A binder for this site on small ribosomal subunit protein bS6 from Chloroflexota has to deal with two kinds of chemistry at once. The exposed strands carry valine, leucine and aromatic side chains, while acidic and basic residues lie among them and in the adjoining loops. Covering the nonpolar surface therefore risks stripping water from nearby charges.

The target sequence is: MTINPQKRRKTMLTEYEMVTLLHPRLDEEGVEQVSQWLQERIASLGGEVTKVETWGRRKLAYPIQKHLEATYILYDFKLDGSKVAELNRAMGIHEDIVRQLVVRKQDL

The starting binder is a nanobody of 113 residues: DVQLQASGGGSVQAGGSLRLSCVASQNLRLFDGVGWYRQVPGSQRERVALIIFEVIRYAGSVEGRFTISRDNAKNSIYLQMNNLKPEDSAVYYCRAYGSGSYWGQGTQVTVSS

Predicted starting complex, target first:
Amino acid sequence: MTINPQKRRKTMLTEYEMVTLLHPRLDEEGVEQVSQWLQERIASLGGEVTKVETWGRRKLAYPIQKHLEATYILYDFKLDGSKVAELNRAMGIHEDIVRQLVVRKQDL
Amino acid sequence: DVQLQASGGGSVQAGGSLRLSCVASQNLRLFDGVGWYRQVPGSQRERVALIIFEVIRYAGSVEGRFTISRDNAKNSIYLQMNNLKPEDSAVYYCRAYGSGSYWGQGTQVTVSS
């Protein structure tokens, strides 16, 4: 049994943090469903979620898309940098994700 | 077109304190995130402290010693640095995330033992 571990494995898996703001209409089950969807999406892109923090509903310091509250979910994850745009696009069309910001943990 | 201007760097003995300031040319409410980074020659720029929306994150090496804050009325971002160590010596940069990512000019912090 021979597997070539050099081929494209772990090349450019970069560490990220992400904050997502979810629509305040979501109840606890809805929030969990979005969180699971995000984790599965990152995995399907070859990434790995290493930490999830669900902070619940919080008041916003300023209105976002006319909402005064949002549900916060924070993620630490690893992903090939070339896939971040695809992740952002998927989140951008998700009706329950109001905003997100993906930030590299260490800059180039 | 966003301008960020950092200041407040200087020389200090180990154990001392400094407060960095960063003034934005536009309303800070336009930014989803703001933060402080630092760079030692020969190394990558590293994140020190970040505010994303209302979430504050610190690098482990500065947690408990540094405090990031923002003052929307003054369009300013601050970094209070206490109990400074020689390894905190670096050029410090502020950064803002809005329609793009914007950097301030660096300000030098030098900590002597």

All structures and binding outcomes here come from a prediction model, and none has been measured. Residues are numbered sequentially along each chain, without an antibody numbering scheme. Edits are always in the binder, and each mutant is made from and compared with the parent, the best design up to that point.

At the start, the binder's CDR2 lays L50, I52, F53 and V55 across the target's strands. Binder D32, R47, R57 and R95 form salt bridges, and framework residues meet the target's C-terminal tail.

The first mutant is G33F/F53I. Binder G33, in CDR1, only grazes target L101, while F53 rests against target V19, L21, I64, Y72, R99, Q100 and L101. The binder bearing G33F/F53I is predicted to stick to the target worse than the parent. F33 reaches target E17, L101 and V103, and I53 keeps L21 and R99 and makes a backbone hydrogen bond to Y72. The pose shifts, and binder Q44 and R45 lose their tail contacts. Moving aromatic bulk between loops may tilt the binder, though the edits cannot be separated.

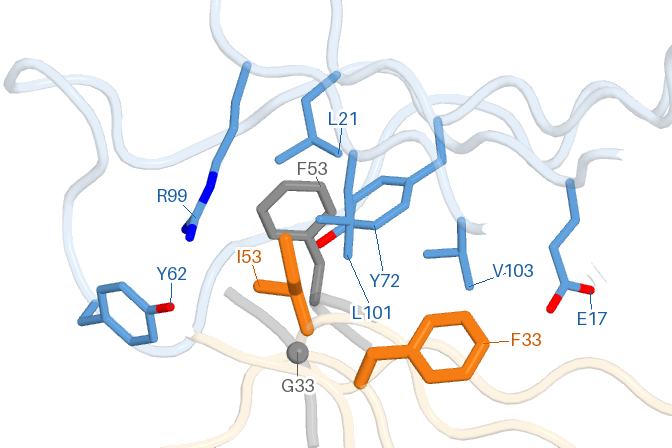
G33F/F53I near target E17, L21, Y72, R99, L101 and V103, with old side chains in gray, new ones in orange and target residues in blue. Each close-up shows one of several predicted models, with close polar atoms joined by dashes; the text goes by what most predictions agree on, which may be fewer bonds.

Y97E replaces a CDR3 tyrosine that lies against target L101 and V103. Our calculations indicate that Y97E strongly favors complex formation, and this mutant becomes the parent. E97 touches only target L101, and binder F53 leaves target Y72. However, binder Y37 gains a hydrogen bond to the backbone of target R104, and binder Q44 and E46 settle against target Q106. The glutamate forms no salt bridge, so its benefit may be indirect, letting the framework sit better along the tail.

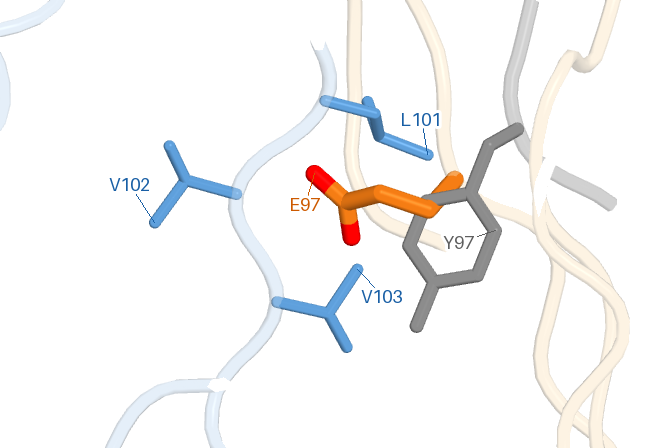
Y97E beside target L101, V102 and V103.

G98L adds a side chain to a CDR3 glycine that just brushes target L101. In the model, G98L renders the binder less potent at binding the target. The leucine makes no more contact than glycine does, while binder E46 loses target Q106 and binder I52 loses target V103. The added bulk seems to disturb the fit without burying useful surface.

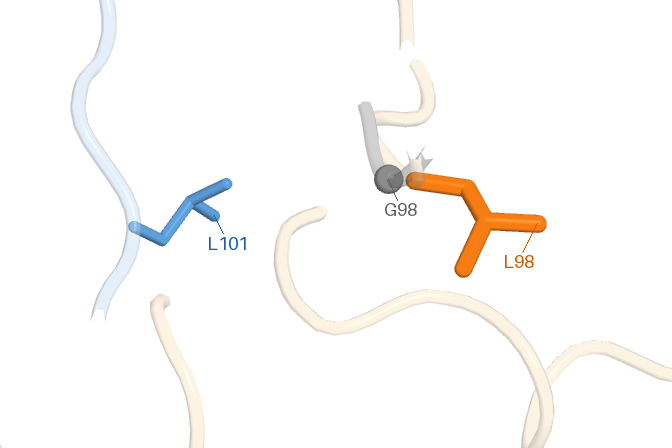
G98L beside target L101.

I52N/R57Y changes two CDR2 residues. I52 sits on target V19, L101 and V103, and R57 forms salt bridges with target E17 and D76. The binder bearing I52N/R57Y is expected to stick far worse than the parent. The model cannot place it reliably. Losing either the nonpolar packing or the charge pairing could be responsible.

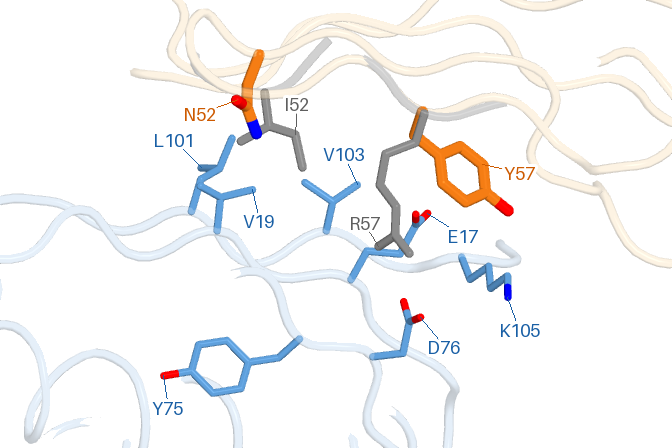
I52N/R57Y laid onto the parent's pose, with target E17, V19, D76, L101 and V103.

G98I puts a β-branched residue in place of the glycine at the edge of target L101. Our calculations indicate that G98I disfavors complex formation. I98 finds no stable contact, and binder E46 and I52 lose the same partners as with leucine. The shared pattern suggests that the loop benefits from glycine's small size or backbone freedom.

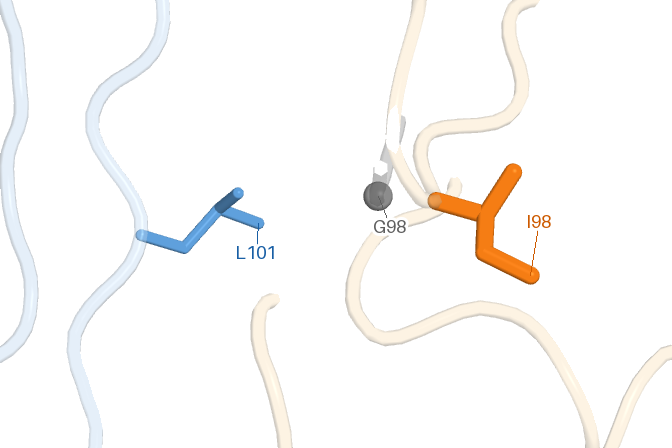
G98I beside target L101.

R57E reverses the charge of the arginine paired with target E17 and D76. It is predicted to render the binder far less potent at binding. No dependable pose emerges, probably because a carboxylate now faces acidic residues. This single edit also makes it plausible that losing R57 contributes to the I52N/R57Y result.

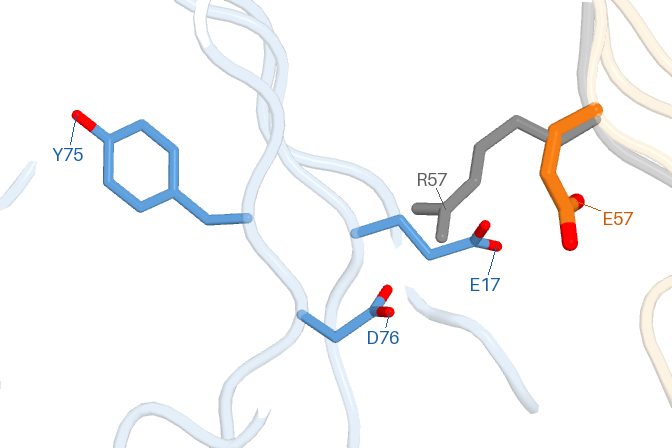
R57E laid onto the parent's pose, with target E17, Y75 and D76.

E54V/E97I exchanges two glutamates for nonpolar residues. In the parent, E54 touches target A61 and hydrogen bonds to its backbone, and E97 rests on target L101. The mutant is modelled as sticking far worse than the parent. V54 meets target Y72, and I97 covers target L101 and V103, but binder Y37, Q44 and R45 lose their contacts with target R104, Q106 and D107. The extra nonpolar contact apparently does not repay what is lost along the tail.

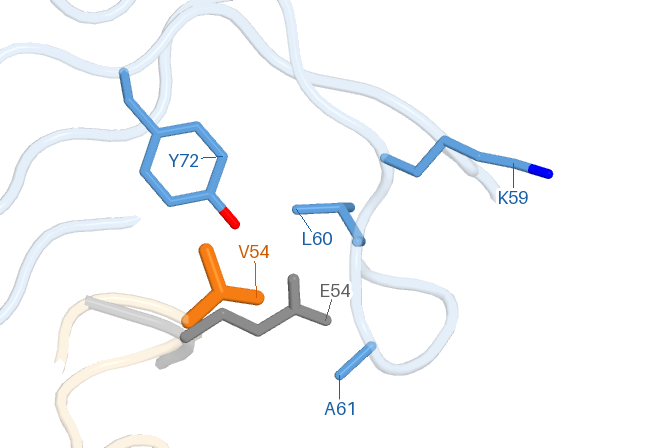
E54V with target K59, L60, A61 and Y72.

L50V/I52N shortens the leucine on target V103 and puts an amide in place of the isoleucine on target V19, L101 and V103. Our calculations indicate that the pair strongly disfavors complex formation. V50 only skims target E17, N52 retains just L101, and binder Q44, E46 and R47 lose tail contacts. Neither edited residue now covers target V19 or V103, which likely weakens the nonpolar center of the interface.

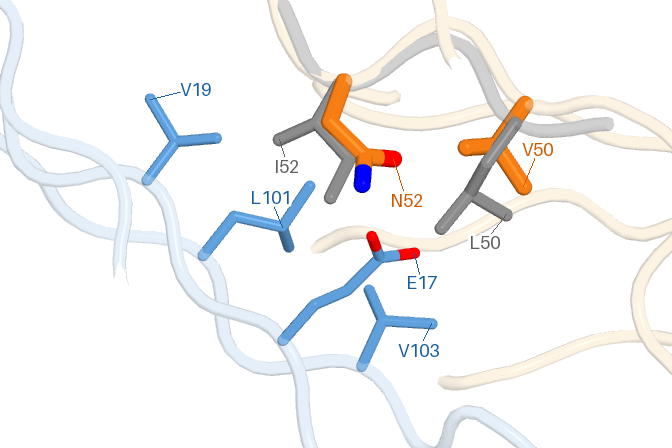
L50V/I52N with target E17, V19, L101 and V103.

V55L adds one carbon to the valine nestled among target V19, W55, Y72 and L74. By prediction, V55L renders the binder much less potent at binding. Leucine touches the same residues, yet binder R45 and R47 lose their backbone hydrogen bonds to the tail, and binder R57 comes near the like charge of target K51. The pocket probably fits valine so closely that a longer side chain displaces the rest of the binder.

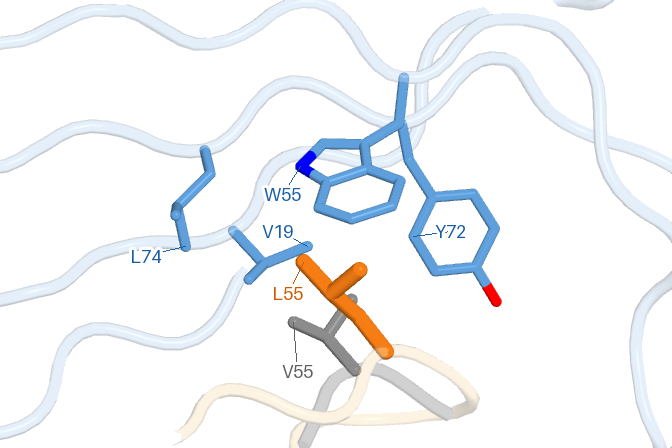
V55L among target V19, W55, Y72 and L74.

E97M replaces the glutamate on target L101 with a flexible, uncharged side chain. The binder bearing E97M is predicted to stick far worse than the parent. M97 moves onto target V103, the pose shifts, and binder Y37, Q44 and R45 lose the same contacts as in E54V/E97I. An edit at position 97 alone is thus enough to loosen the modelled framework contacts, perhaps by drawing CDR3 toward target V103.

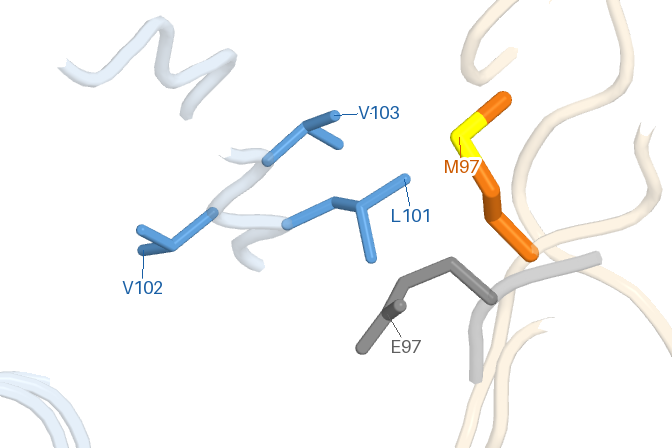
E97M beside target L101, V102 and V103.

E54D/E97R shortens the acid at target A61 and reverses the charge next to target L101. Our calculations indicate that E54D/E97R disfavors complex formation. D54 forms a salt bridge with target R58 and both touches and hydrogen bonds to target Y72. R97 lies on target V103, and the contacts of binder Y37, Q44 and R45 are lost again. The new polar bonds may offset part of a penalty at position 97, but this mutant cannot establish that.

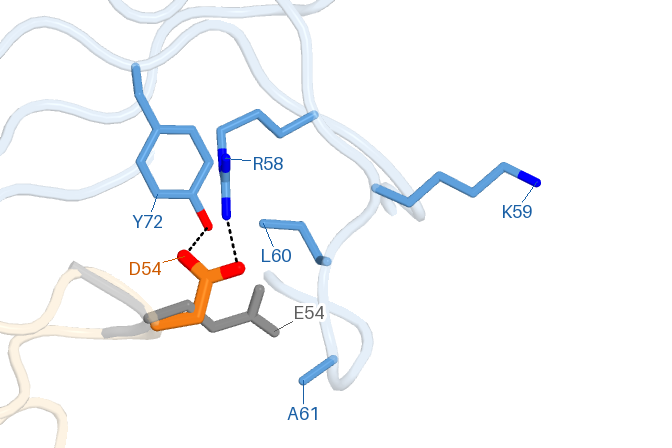
E54D with target R58, K59, A61 and Y72.

F53E puts a charge in place of the ring that contacts target V19, L21, R99, Q100 and L101. In the model, F53E renders the binder far less potent at binding, with no well-defined pose. Although target R99 offers a possible partner, a carboxylate is probably too costly to bury among valine and leucine side chains.

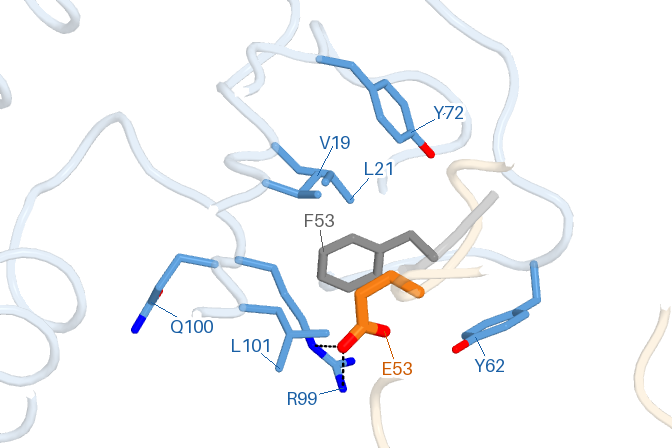
F53E with target V19, L21, R99, Q100 and L101.

I52S/V55Q makes two CDR2 residues polar. Both touch target V19 in the parent, with I52 also on target L101 and V103, and V55 on target W55, Y72 and L74. This mutant is expected to stick far worse than the parent. The model finds no convincing placement for it, consistent with a patch that offers hydroxyl and amide groups little in return for the water they give up.

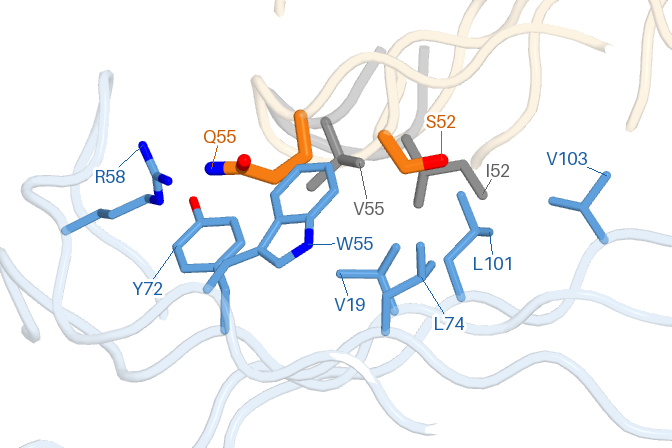
I52S/V55Q with target V19, W55, Y72, L74, L101 and V103.

L50N/F53Q substitutes amides for the leucine on target V103 and the phenylalanine between target V19, L21 and the R99 to L101 stretch. Our calculations indicate that these edits strongly disfavor complex formation. The pose is too uncertain to read contacts from. Loss of nonpolar cover over the strands is the likely cause, with each edit's share unknown.

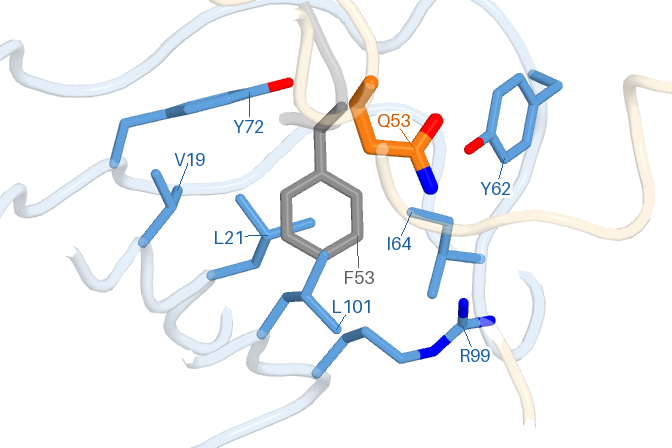
F53Q laid onto the parent's pose, with target V19, L21, Y72, R99 and L101.

D32Y replaces the CDR1 aspartate that forms a salt bridge with target R99. It is computed to render the binder far less potent at binding, and no trustworthy pose results. Tyrosine can stack against arginine in principle, but here that seems a poor substitute for a compact opposite charge.

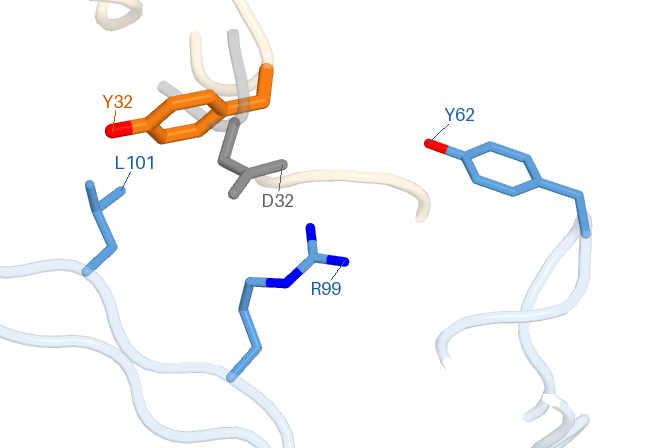
D32Y with target Y62, R99 and L101.

L30R/E54D alters a CDR1 leucine that has no stable target contact, along with the glutamate bonded to the backbone of target A61. The binder bearing L30R/E54D is predicted to stick better than the parent, and it becomes the new parent, with Y97E retained. R30 also lacks a lasting contact, whereas D54 again pairs with target R58 and hydrogen bonds to and lies against target Y72. The shorter acid is the more likely source of the gain, though neither edit is tested alone and R30 could act indirectly.

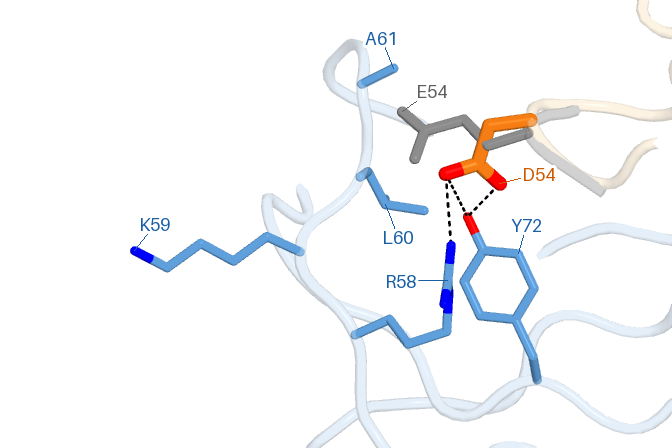
E54D with target R58, L60, A61 and Y72.

L50W/E97G enlarges the leucine on target V103 and removes the side chain that touches target L101. Our calculations indicate that L50W/E97G strongly disfavors complex formation. The binder has no reliable placement, so contacts cannot explain the result. Tryptophan may crowd the strands, and a second glycine beside binder G98 may leave CDR3 too mobile.

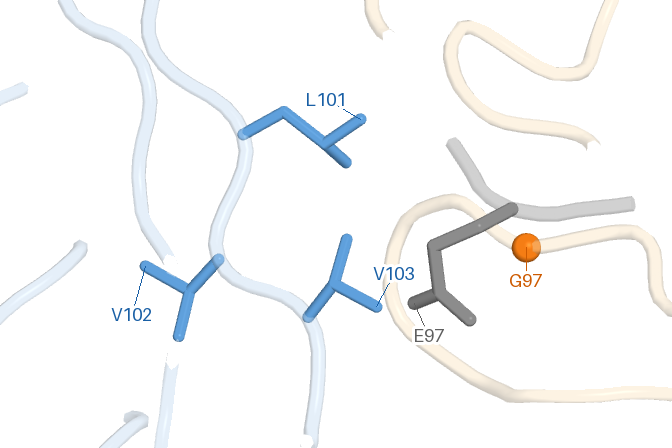
E97G beside target L101, V102 and V103.

D32N/F53Y neutralizes the partner of target R99 and adds a hydroxyl to the ring that, in this parent, contacts target V19, L21, R99 and Q100. The pair is predicted to render the binder far less potent at binding. N32 loses the salt bridge and only grazes target L101. Y53 keeps target V19 and L21 but trades R99 and Q100 for Y72, and binder V55 loses target L74. Both edits look conservative, yet neither new residue engages target R99, which may account for the large effect.

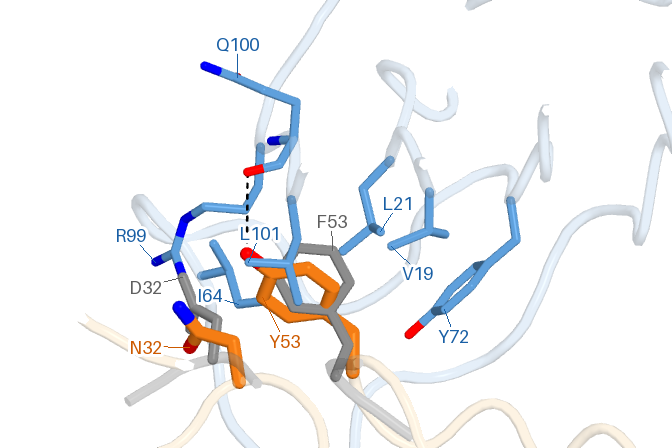
D32N/F53Y with target V19, L21, Y72, R99, Q100 and L101.

D32F/G98P replaces the aspartate paired with target R99 and the glycine at the edge of target L101. The binder bearing D32F/G98P is modelled as sticking far worse than the parent. F32 lies against target Y62 and R99, and P98 against L101, but binder E97 loses target L101, and binder Q44 and E46 lose target Q106. The missing salt bridge and a stiffer CDR3 could both contribute, in line with the earlier single edits at these positions.

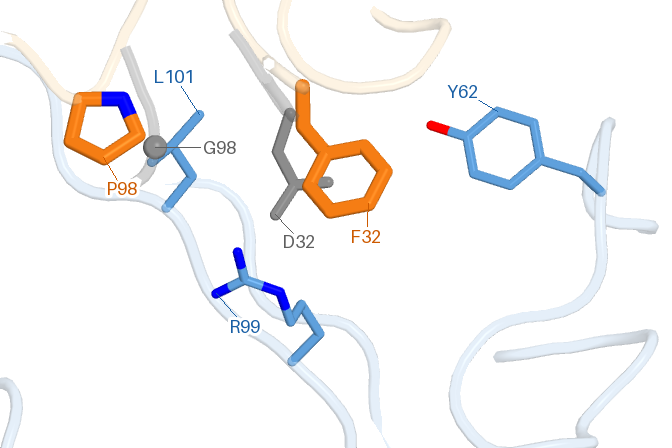
D32F/G98P with target Y62, R99 and L101.

The best design overall carries L30R/E54D/Y97E. It is predicted to bind far better than the starting nanobody, and its interface is modelled with confidence. Its sequence is: DVQLQASGGGSVQAGGSLRLSCVASQNLRRFDGVGWYRQVPGSQRERVALIIFDVIRYAGSVEGRFTISRDNAKNSIYLQMNNLKPEDSAVYYCRAEGSGSYWGQGTQVTVSS

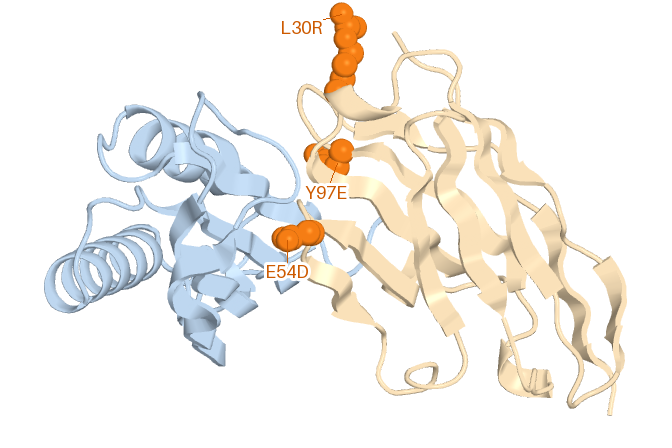
The whole final complex, with the target in pale blue, the binder in pale orange and the L30R/E54D/Y97E side chains as orange spheres.

For this target, the predictions favor a closely fitted nonpolar center in CDR2. Binder L50 and I52 cover the patch formed by target V19, L101 and V103, the ring of F53 spans target V19, L21 and R99, and V55 fits against target W55, Y72 and L74. Every mutant with a polar residue at one of these positions fares much worse, although most carry a second edit. Size matters too, since even leucine is disfavored at binder position 55.

Around that center, the predictions favor matched charges: binder D32 with target R99, binder D54 with target R58, and binder R57 with target E17 and D76. Single edits support D32 and R57, while the case for D54 rests on paired edits. The best design also keeps binder R47 paired with target E17 and binder R95 with target D107.

In CDR3, the predictions favor glutamate at 97 and glycine at 98, apparently because they let binder Y37 and Q44 through R47 lie along target R104 to D107. The changes to avoid are polar groups in the center, lost or reversed charges at the rim, bulk at binder position 98, and side chains at binder position 97 that reach target V103 at the expense of the framework's contacts with the tail.